# Side-chain swaps in a minibinder against a bacterial DUF6285 protein

The target, a bacterial DUF6285 domain-containing protein: MPEPHARPATGPHDIPSAPELVAAVRTFLERDVVPAAEGRVRFHARVAANVLSMVERELRHGGPDAEAHAVRLAALGAADDADLARAIREGRLNDGDPELVRLLRESVRDKLRVANPAYLGES

The starting minibinder, 65 residues long: MSEKITKEEALKILSLFFMNPLPDEDASVEDVKEGLEIAKMVAEHNDSEAAEFFEAAIKRLEAAQ

Modelled complex:
Amino acid sequence: MPEPHARPATGPHDIPSAPELVAAVRTFLERDVVPAAEGRVRFHARVAANVLSMVERELRHGGPDAEAHAVRLAALGAADDADLARAIREGRLNDGDPELVRLLRESVRDKLRVANPAYLGES
Amino acid sequence: MSEKITKEEALKILSLFFMNPLPDEDASVEDVKEGLEIAKMVAEHNDSEAAEFFEAAIKRLEAAQ
Repeated sequence: MPEPHARPATGPHDIPSAPELVAAVRTFLERDVVPAAEGRVRFHARVAANVLSMVERELRHGGPDAEAHAVRLAALGAADDADLARAIREGRLNDGDPELVRLLRESVRDKLRVANPAYLGES
Repeated sequence: MSEKITKEEALKILSLFFMNPLPDEDASVEDVKEGLEIAKMVAEHNDSEAAEFFEAAIKRLEAAQ
């Protein structure tokens, strides 16, 4: 009896993922549209390509980053961001604790990698 | 005095936010303003306080017109 299943994500080289589809459109804008356009169209094509780069990084990293953040929150005994904030306000967690600071820095680094990776010195 | 910015200053802001130079000094003030509105939208998506900065930049650019 056949089982229902989602098509597995086996990697970019097998089946185009959402970030690969976004990258294809971004590449078209950068390679074909921007060089061939002038004025308003060129300007907004460049802006659009930059926005697509950010979306592409969010699609590549969003799920893994959310999972890693959830693991870090669990290690701190917090159920979510609101619970973490409450725990700090109520003094159940010390905001100077080296482990808390380290784990939160990792989550900030993940967020910056999606939003603006140049600030991390990454390519 | 510091309540206005030029088109060129606004382009610099956009270039820094997007981390690459935007093309063409011939972009219109309206194109640059629209770019800042998109930057604001991206900042809002990221829950970033930069959204207020971009809103202020739009107003300062408008005041220079």

The site is largely helical. The target offers hydrophobic side chains (F43, V47, V51, M54) among charged and polar ones (R40, R42, H44, R46, N50, E58), with N116, A118 and Y119 nearby. The binder meets them with its first two helices and the loop between. Every structure and binding outcome here comes from computation, not from experiment.

Each design is made from, and compared with, the best one so far, called the template.

## M to E at position 19

In the binder's loop, M19 rests against target N116, A118 and Y119. What happens when it becomes glutamate?

The swap is predicted to improve binding. E19 makes a backbone hydrogen bond to target N50 and a salt bridge with target R57, while binder L22 gains contact with target V47. The new bonds may help, as may simply removing methionine from partly polar surroundings. This design becomes the template.

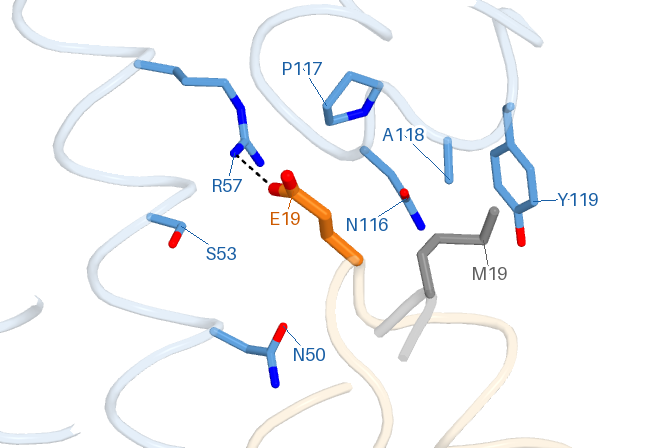
M to E at position 19, with the old side chain gray, the new one orange, and target residues including N50, R57, N116 and Y119 blue. These views use one predicted model apiece and draw its polar contacts as dashes; the text goes by what most predictions agree on, which may be fewer bonds.

## V to A at position 32

V32, in the binder's second helix, only grazes target F43. Does trimming it to alanine matter?

This design is a poorer predicted binder, so valine stays. A32 still grazes target F43, but the binder shifts, and its F17 loses a backbone hydrogen bond to target N116. Valine's bulk probably helps hold the binder in position.

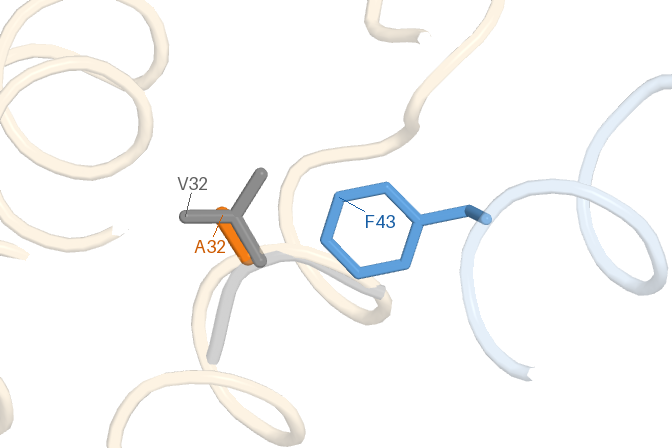
V to A at position 32 near target F43, with the old binder laid onto the new pose.

## L to D at position 16 and E to P at position 19

Binder L16, in the first helix, brushes target N116 and Y119, while binder E19 bonds with target N50 and R57. How do aspartate and proline fare in their places?

The predicted effect is positive, and both swaps enter the template. D16 has no lasting target contact, and P19 only skims target N50 and R57. Binder N20 settles against target N50, while contacts lapse between binder L22 and target F43 and between binder E34 and target H44, though the latter pair stays hydrogen-bonded. The salt bridge at position 19 is evidently dispensable. Proline may stiffen the loop usefully, but neither swap can be credited alone.

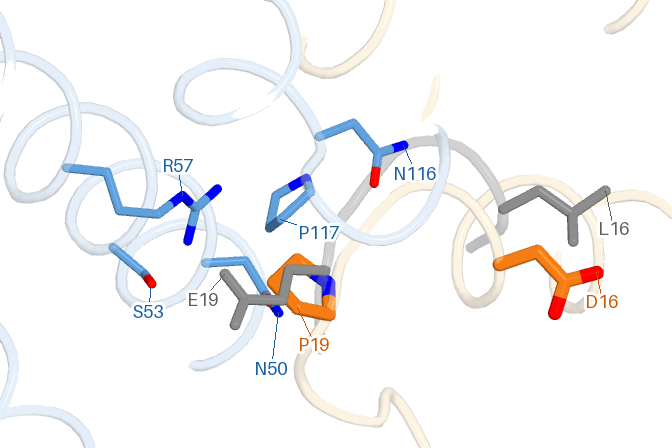
L to D at position 16 and E to P at position 19, with target N50, S53, R57, N116 and P117.

## I to K at position 38

I38, in the binder's second helix, lies against target V47. What does lysine do here?

Predicted binding is essentially unchanged, and the template keeps isoleucine. K38 still meets target V47, presumably through the hydrocarbon part of its side chain. Binder F17 and F18 gain contact with target M54, and binder E34 with target H44, while binder N20 loosens against target N50.

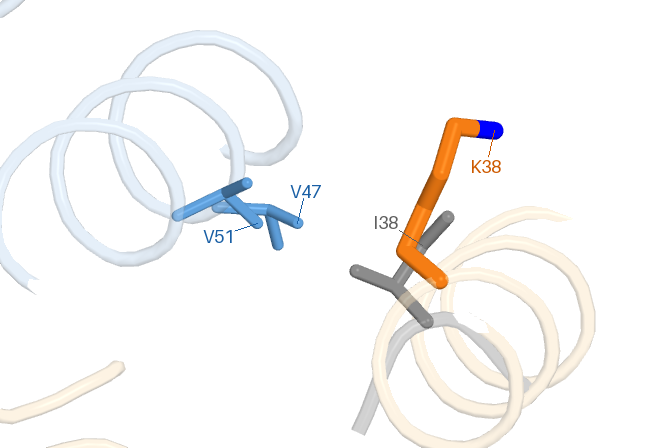
I to K at position 38, with target V47 and V51.

## E to S at position 34

On the same helix, binder E34 forms a salt bridge with target R40 and a hydrogen bond to target H44. How does serine compare?

The design is expected to be a weaker binder and is set aside. S34 hardly reaches target H44, and the salt bridge is gone, although binder L22 and P23 gain contact with target F43. Serine seems to lack the length and charge this position uses.

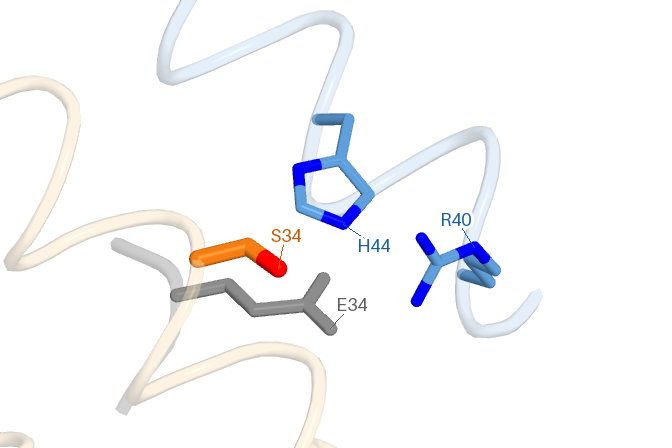
E to S at position 34, with target R40 and H44.

## P to K at position 21

P21, in the binder's loop, makes only glancing contact with target R46. What follows from a swap to lysine?

It is predicted to impair binding, so proline remains. K21 brushes target R46 and N50, and binder F18 gains contact with target M54. These contacts do not explain the loss, but a floppier loop or a positive charge near the target's arginines might.

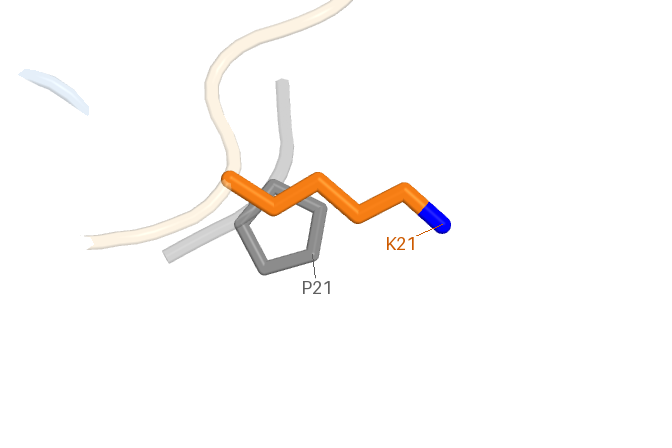
P to K at position 21, with no target residue close enough to be drawn.

## V to I at position 32

Binder V32 sits at the fringe of target F43. What if it grows into isoleucine?

The predicted effect is neutral, and the template stands. I32 touches target F43 just as lightly. Together with the alanine result, this suggests that a branched hydrophobic side chain is useful here and that valine is large enough.

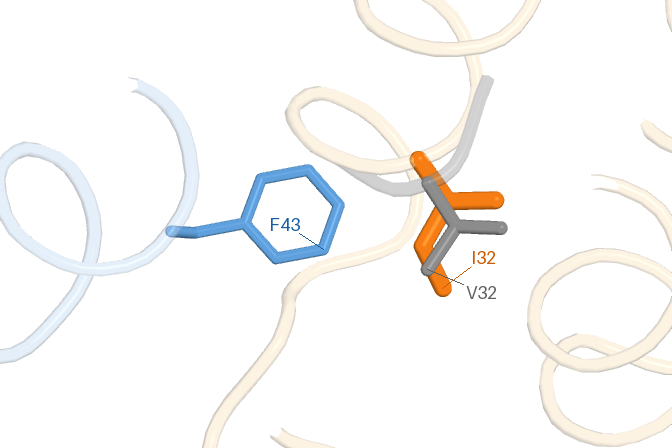
V to I at position 32, with target F43.

## D to W at position 47

D47, in the loop after the binder's second helix, scarcely contacts target K111. How does tryptophan fare there?

This is a far poorer predicted binder, and it is dropped. Yet W47 lies against target K111, L112 and A115, and binder V42 gains contact with target M54. The added contacts do not account for the result. Aspartate may support the binder's local shape or complement the nearby lysine's charge.

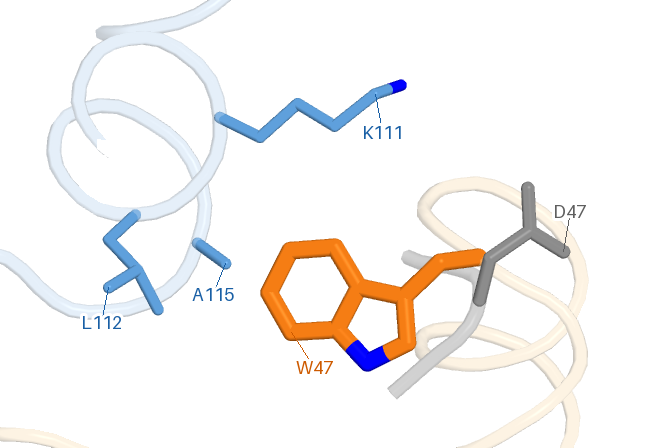
D to W at position 47, with target K111, L112 and A115.

## F to R at position 18

From the binder's loop, F18 presses on target V47, N50 and V51. What is the effect of arginine?

The swap is predicted to impair binding severely and is not kept. The binder can no longer be placed reliably on the target, so no new contacts can be described. A charged group is probably a poor substitute for an aromatic ring against these valines.

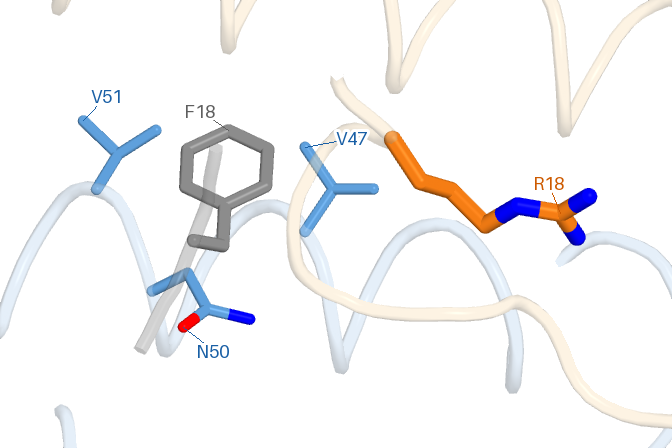
F to R at position 18, laid onto the template's pose, with target V47, N50 and V51.

## L to P at position 22

L22, also in the binder's loop, leans on target R46 and V47. What happens with proline in its place?

The design is expected to be a stronger binder and becomes the template. P22 makes a backbone hydrogen bond to target R46. Binder P21 now rests on that arginine and forms a backbone hydrogen bond to target N50, and binder F17 meets target N116. In exchange, binder L11 leaves target F43, and binder N20 gives up packing and a hydrogen bond with target N50. Consecutive prolines at positions 21 to 23 may hold the backbone in a shape that suits the target helix.

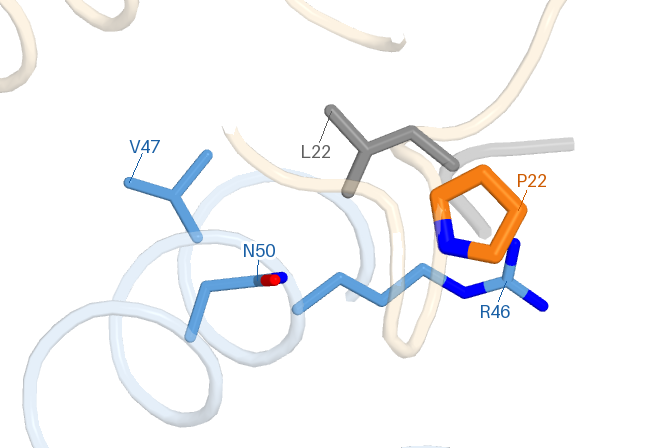
L to P at position 22, with target R46, V47 and N50.

## H to N at position 45

H45, late in the binder's second helix, touches target E58 and hydrogen-bonds to it. How does asparagine compare?

The predicted effect is strongly negative, so histidine stays. N45 has no stable target contact. Binder F17 loses target N116 and binder V42 loses target V51, although binder F17 and F18 pick up target M54. Asparagine can donate hydrogen bonds but is probably too short to reach the glutamate.

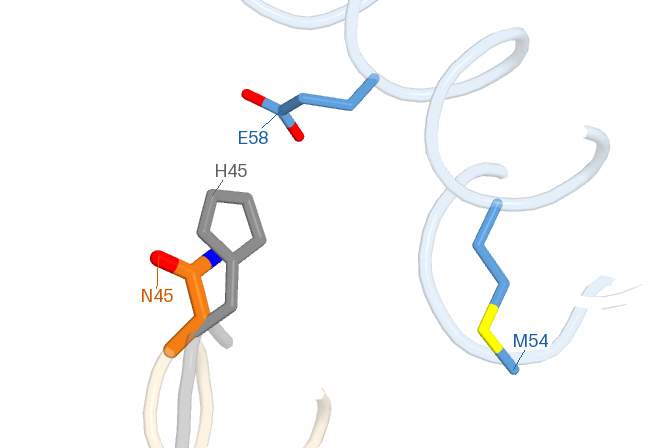
H to N at position 45, with target M54 and E58.

## D to S at position 24 and G to A at position 35

Binder D24, in the loop, forms salt bridges with target R42 and R46 and a hydrogen bond to the backbone of target F43. Binder G35, in the second helix, skims target F43 and H44. What do serine and alanine do together?

They make a poorer predicted binder, and neither is kept. S24 loses steady contact with the target, while A35 meets target F43. Binder D26 reaches target G39 and pairs with target R42, and binder P23 meets target R46. However, binder F18 loses target V51, and binder P21 loses target R46 and N50. Removing the aspartate is a plausible cause, but crowding by alanine could contribute.

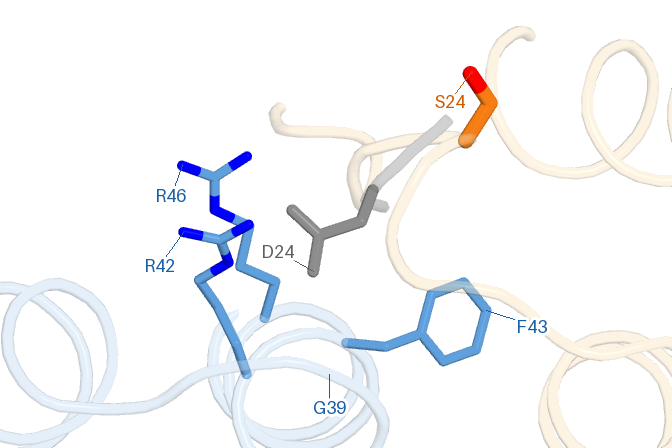
D to S at position 24, with target G39, R42, F43 and R46.

## D to W at position 24 and D to Y at position 31

Binder D24 pairs with target R42 and R46. Binder D31, in the second helix, pairs with target R40, touches target F43 and hydrogen-bonds to target H44. What if both become aromatic?

The design is expected to be a much weaker binder and is discarded. No dependable bound arrangement emerges. Lost charge pairing and added bulk are both likely causes, and the swaps' effects cannot be separated.

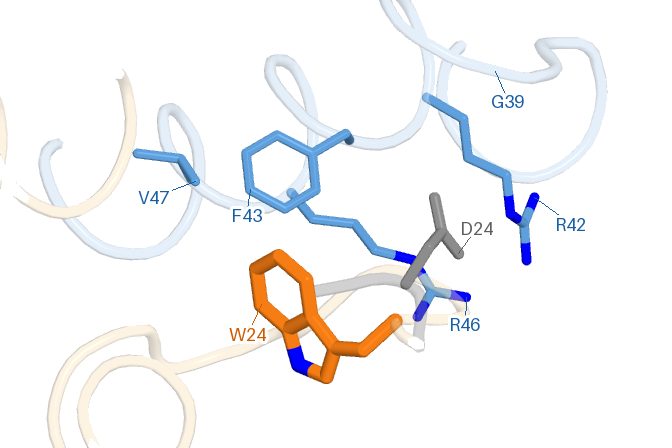
D to W at position 24, laid onto the template's pose, with target G39, R42, F43, R46 and V47.

## F to Q at position 18 and E to D at position 34

Binder F18 covers target V47, N50 and V51, and binder E34 bonds with target R40 and H44. How do glutamine and aspartate fare?

The pair is predicted to impair binding greatly, and the template is retained. The binder's position becomes uncertain. Glutamine gives up hydrophobic surface and aspartate shortens the acid's reach, so either or both may be responsible.

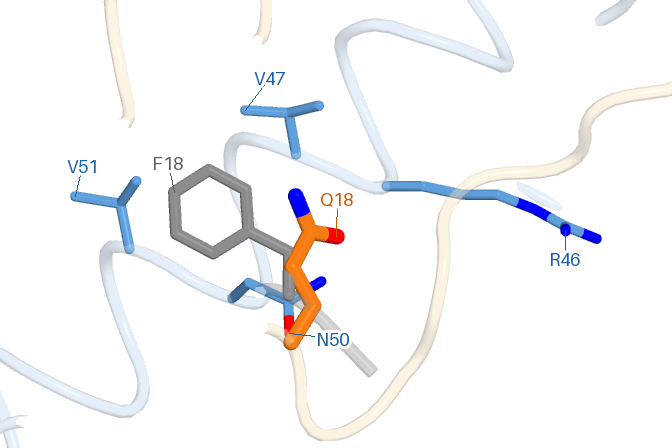
F to Q at position 18, laid onto the template's pose, with target R46, V47, N50 and V51.

## F to V at position 18

The ring of binder F18 spans target V47, N50 and V51. What happens with valine, a smaller hydrophobic residue?

The result is a far poorer predicted binder, so phenylalanine stays. V18 touches target V47 and N50 but misses V51. Binder F17 loses target N116 and binder P21 loses target R46 and N50, while binder L11 and P22 gain packing against target F43 and R46, respectively. The patch appears to need size as well as hydrophobicity.

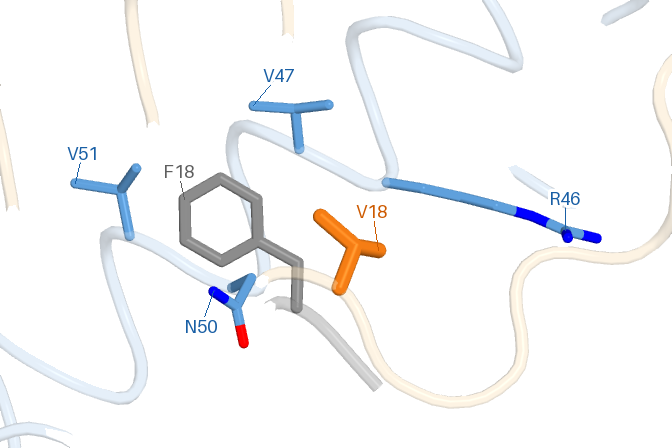
F to V at position 18, with target R46, V47, N50 and V51.

## D to L at position 31 and H to K at position 45

Binder D31 engages target R40, F43 and H44, and binder H45 hydrogen-bonds to target E58. What comes of leucine and lysine in their places?

The predicted effect is strongly negative, and neither swap is carried forward. The complex is too uncertain for contacts to be read. Leucine cannot form the aspartate's salt bridge, and lysine, despite a suitable charge, may not match histidine's geometry. Each swap's share is unknown.

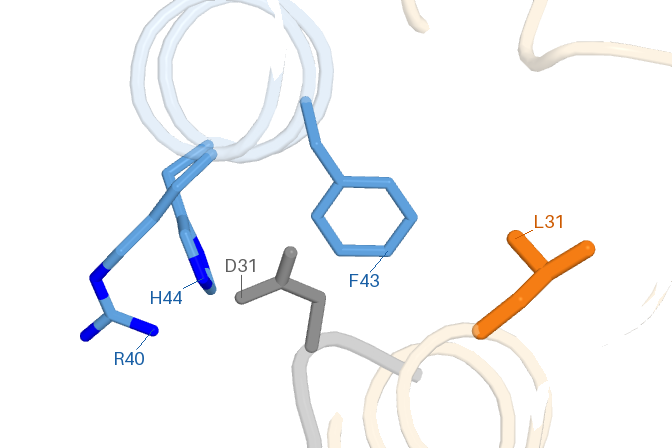
D to L at position 31, laid onto the template's pose, with target R40, F43 and H44.

## A to M at position 27

A27, in the binder's loop, sits against target F43. What does the longer methionine do?

This design is expected to be a much weaker binder, and alanine is kept. M27 still touches target F43, but binder F17 loses target N116, binder F18 loses target V51, and binder P21 loses its backbone hydrogen bond to target N50. The extra bulk may lever the loop out of place.

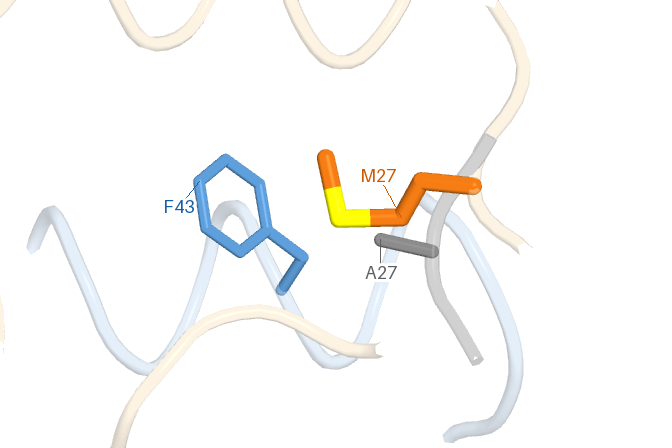
A to M at position 27, with target F43.

## The best design and what the target wants

The best design overall: MSEKITKEEALKILSDFFPNPPPDEDASVEDVKEGLEIAKMVAEHNDSEAAEFFEAAIKRLEAAQ

It carries L to D at position 16, M to P at position 19 and L to P at position 22, and it is a far better predicted binder than the start.

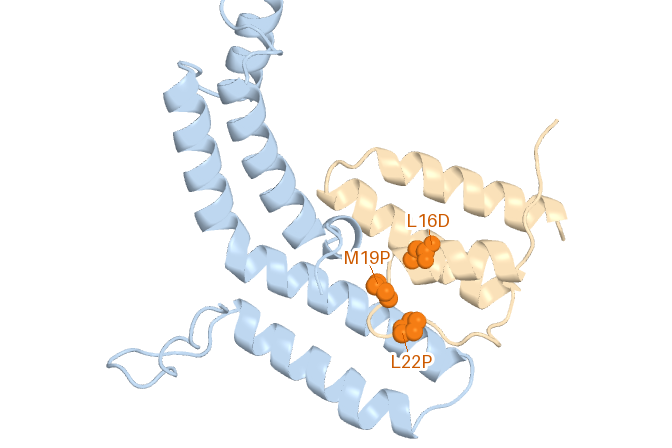
The whole final complex, with the target pale blue, the binder pale orange and the side chains that differ from the start as orange spheres.

The predictions favor a large hydrophobic side chain at binder position 18, where phenylalanine covers target V47, N50 and V51. They also favor acids facing the target's arginines: binder D24 for target R42 and R46, and binder D31 and E34 for target R40 and H44. Of these acids, only E34 is tested alone. Histidine is preferred at position 45, opposite target E58.

In the binder's loop, the predictions favor prolines at positions 21 and 22, where the backbone bonds to target N50 and R46, and proline at 19 in combination with aspartate at 16. Near target F43, they favor a small residue at binder position 27 and valine or isoleucine at 32. Position 38 accepts isoleucine or lysine against target V47.

They weigh against a small or charged residue at binder position 18, stripping away the interface acids, shortening H45, lysine at 21, and bulk at 27 or 47, even where that bulk adds contacts.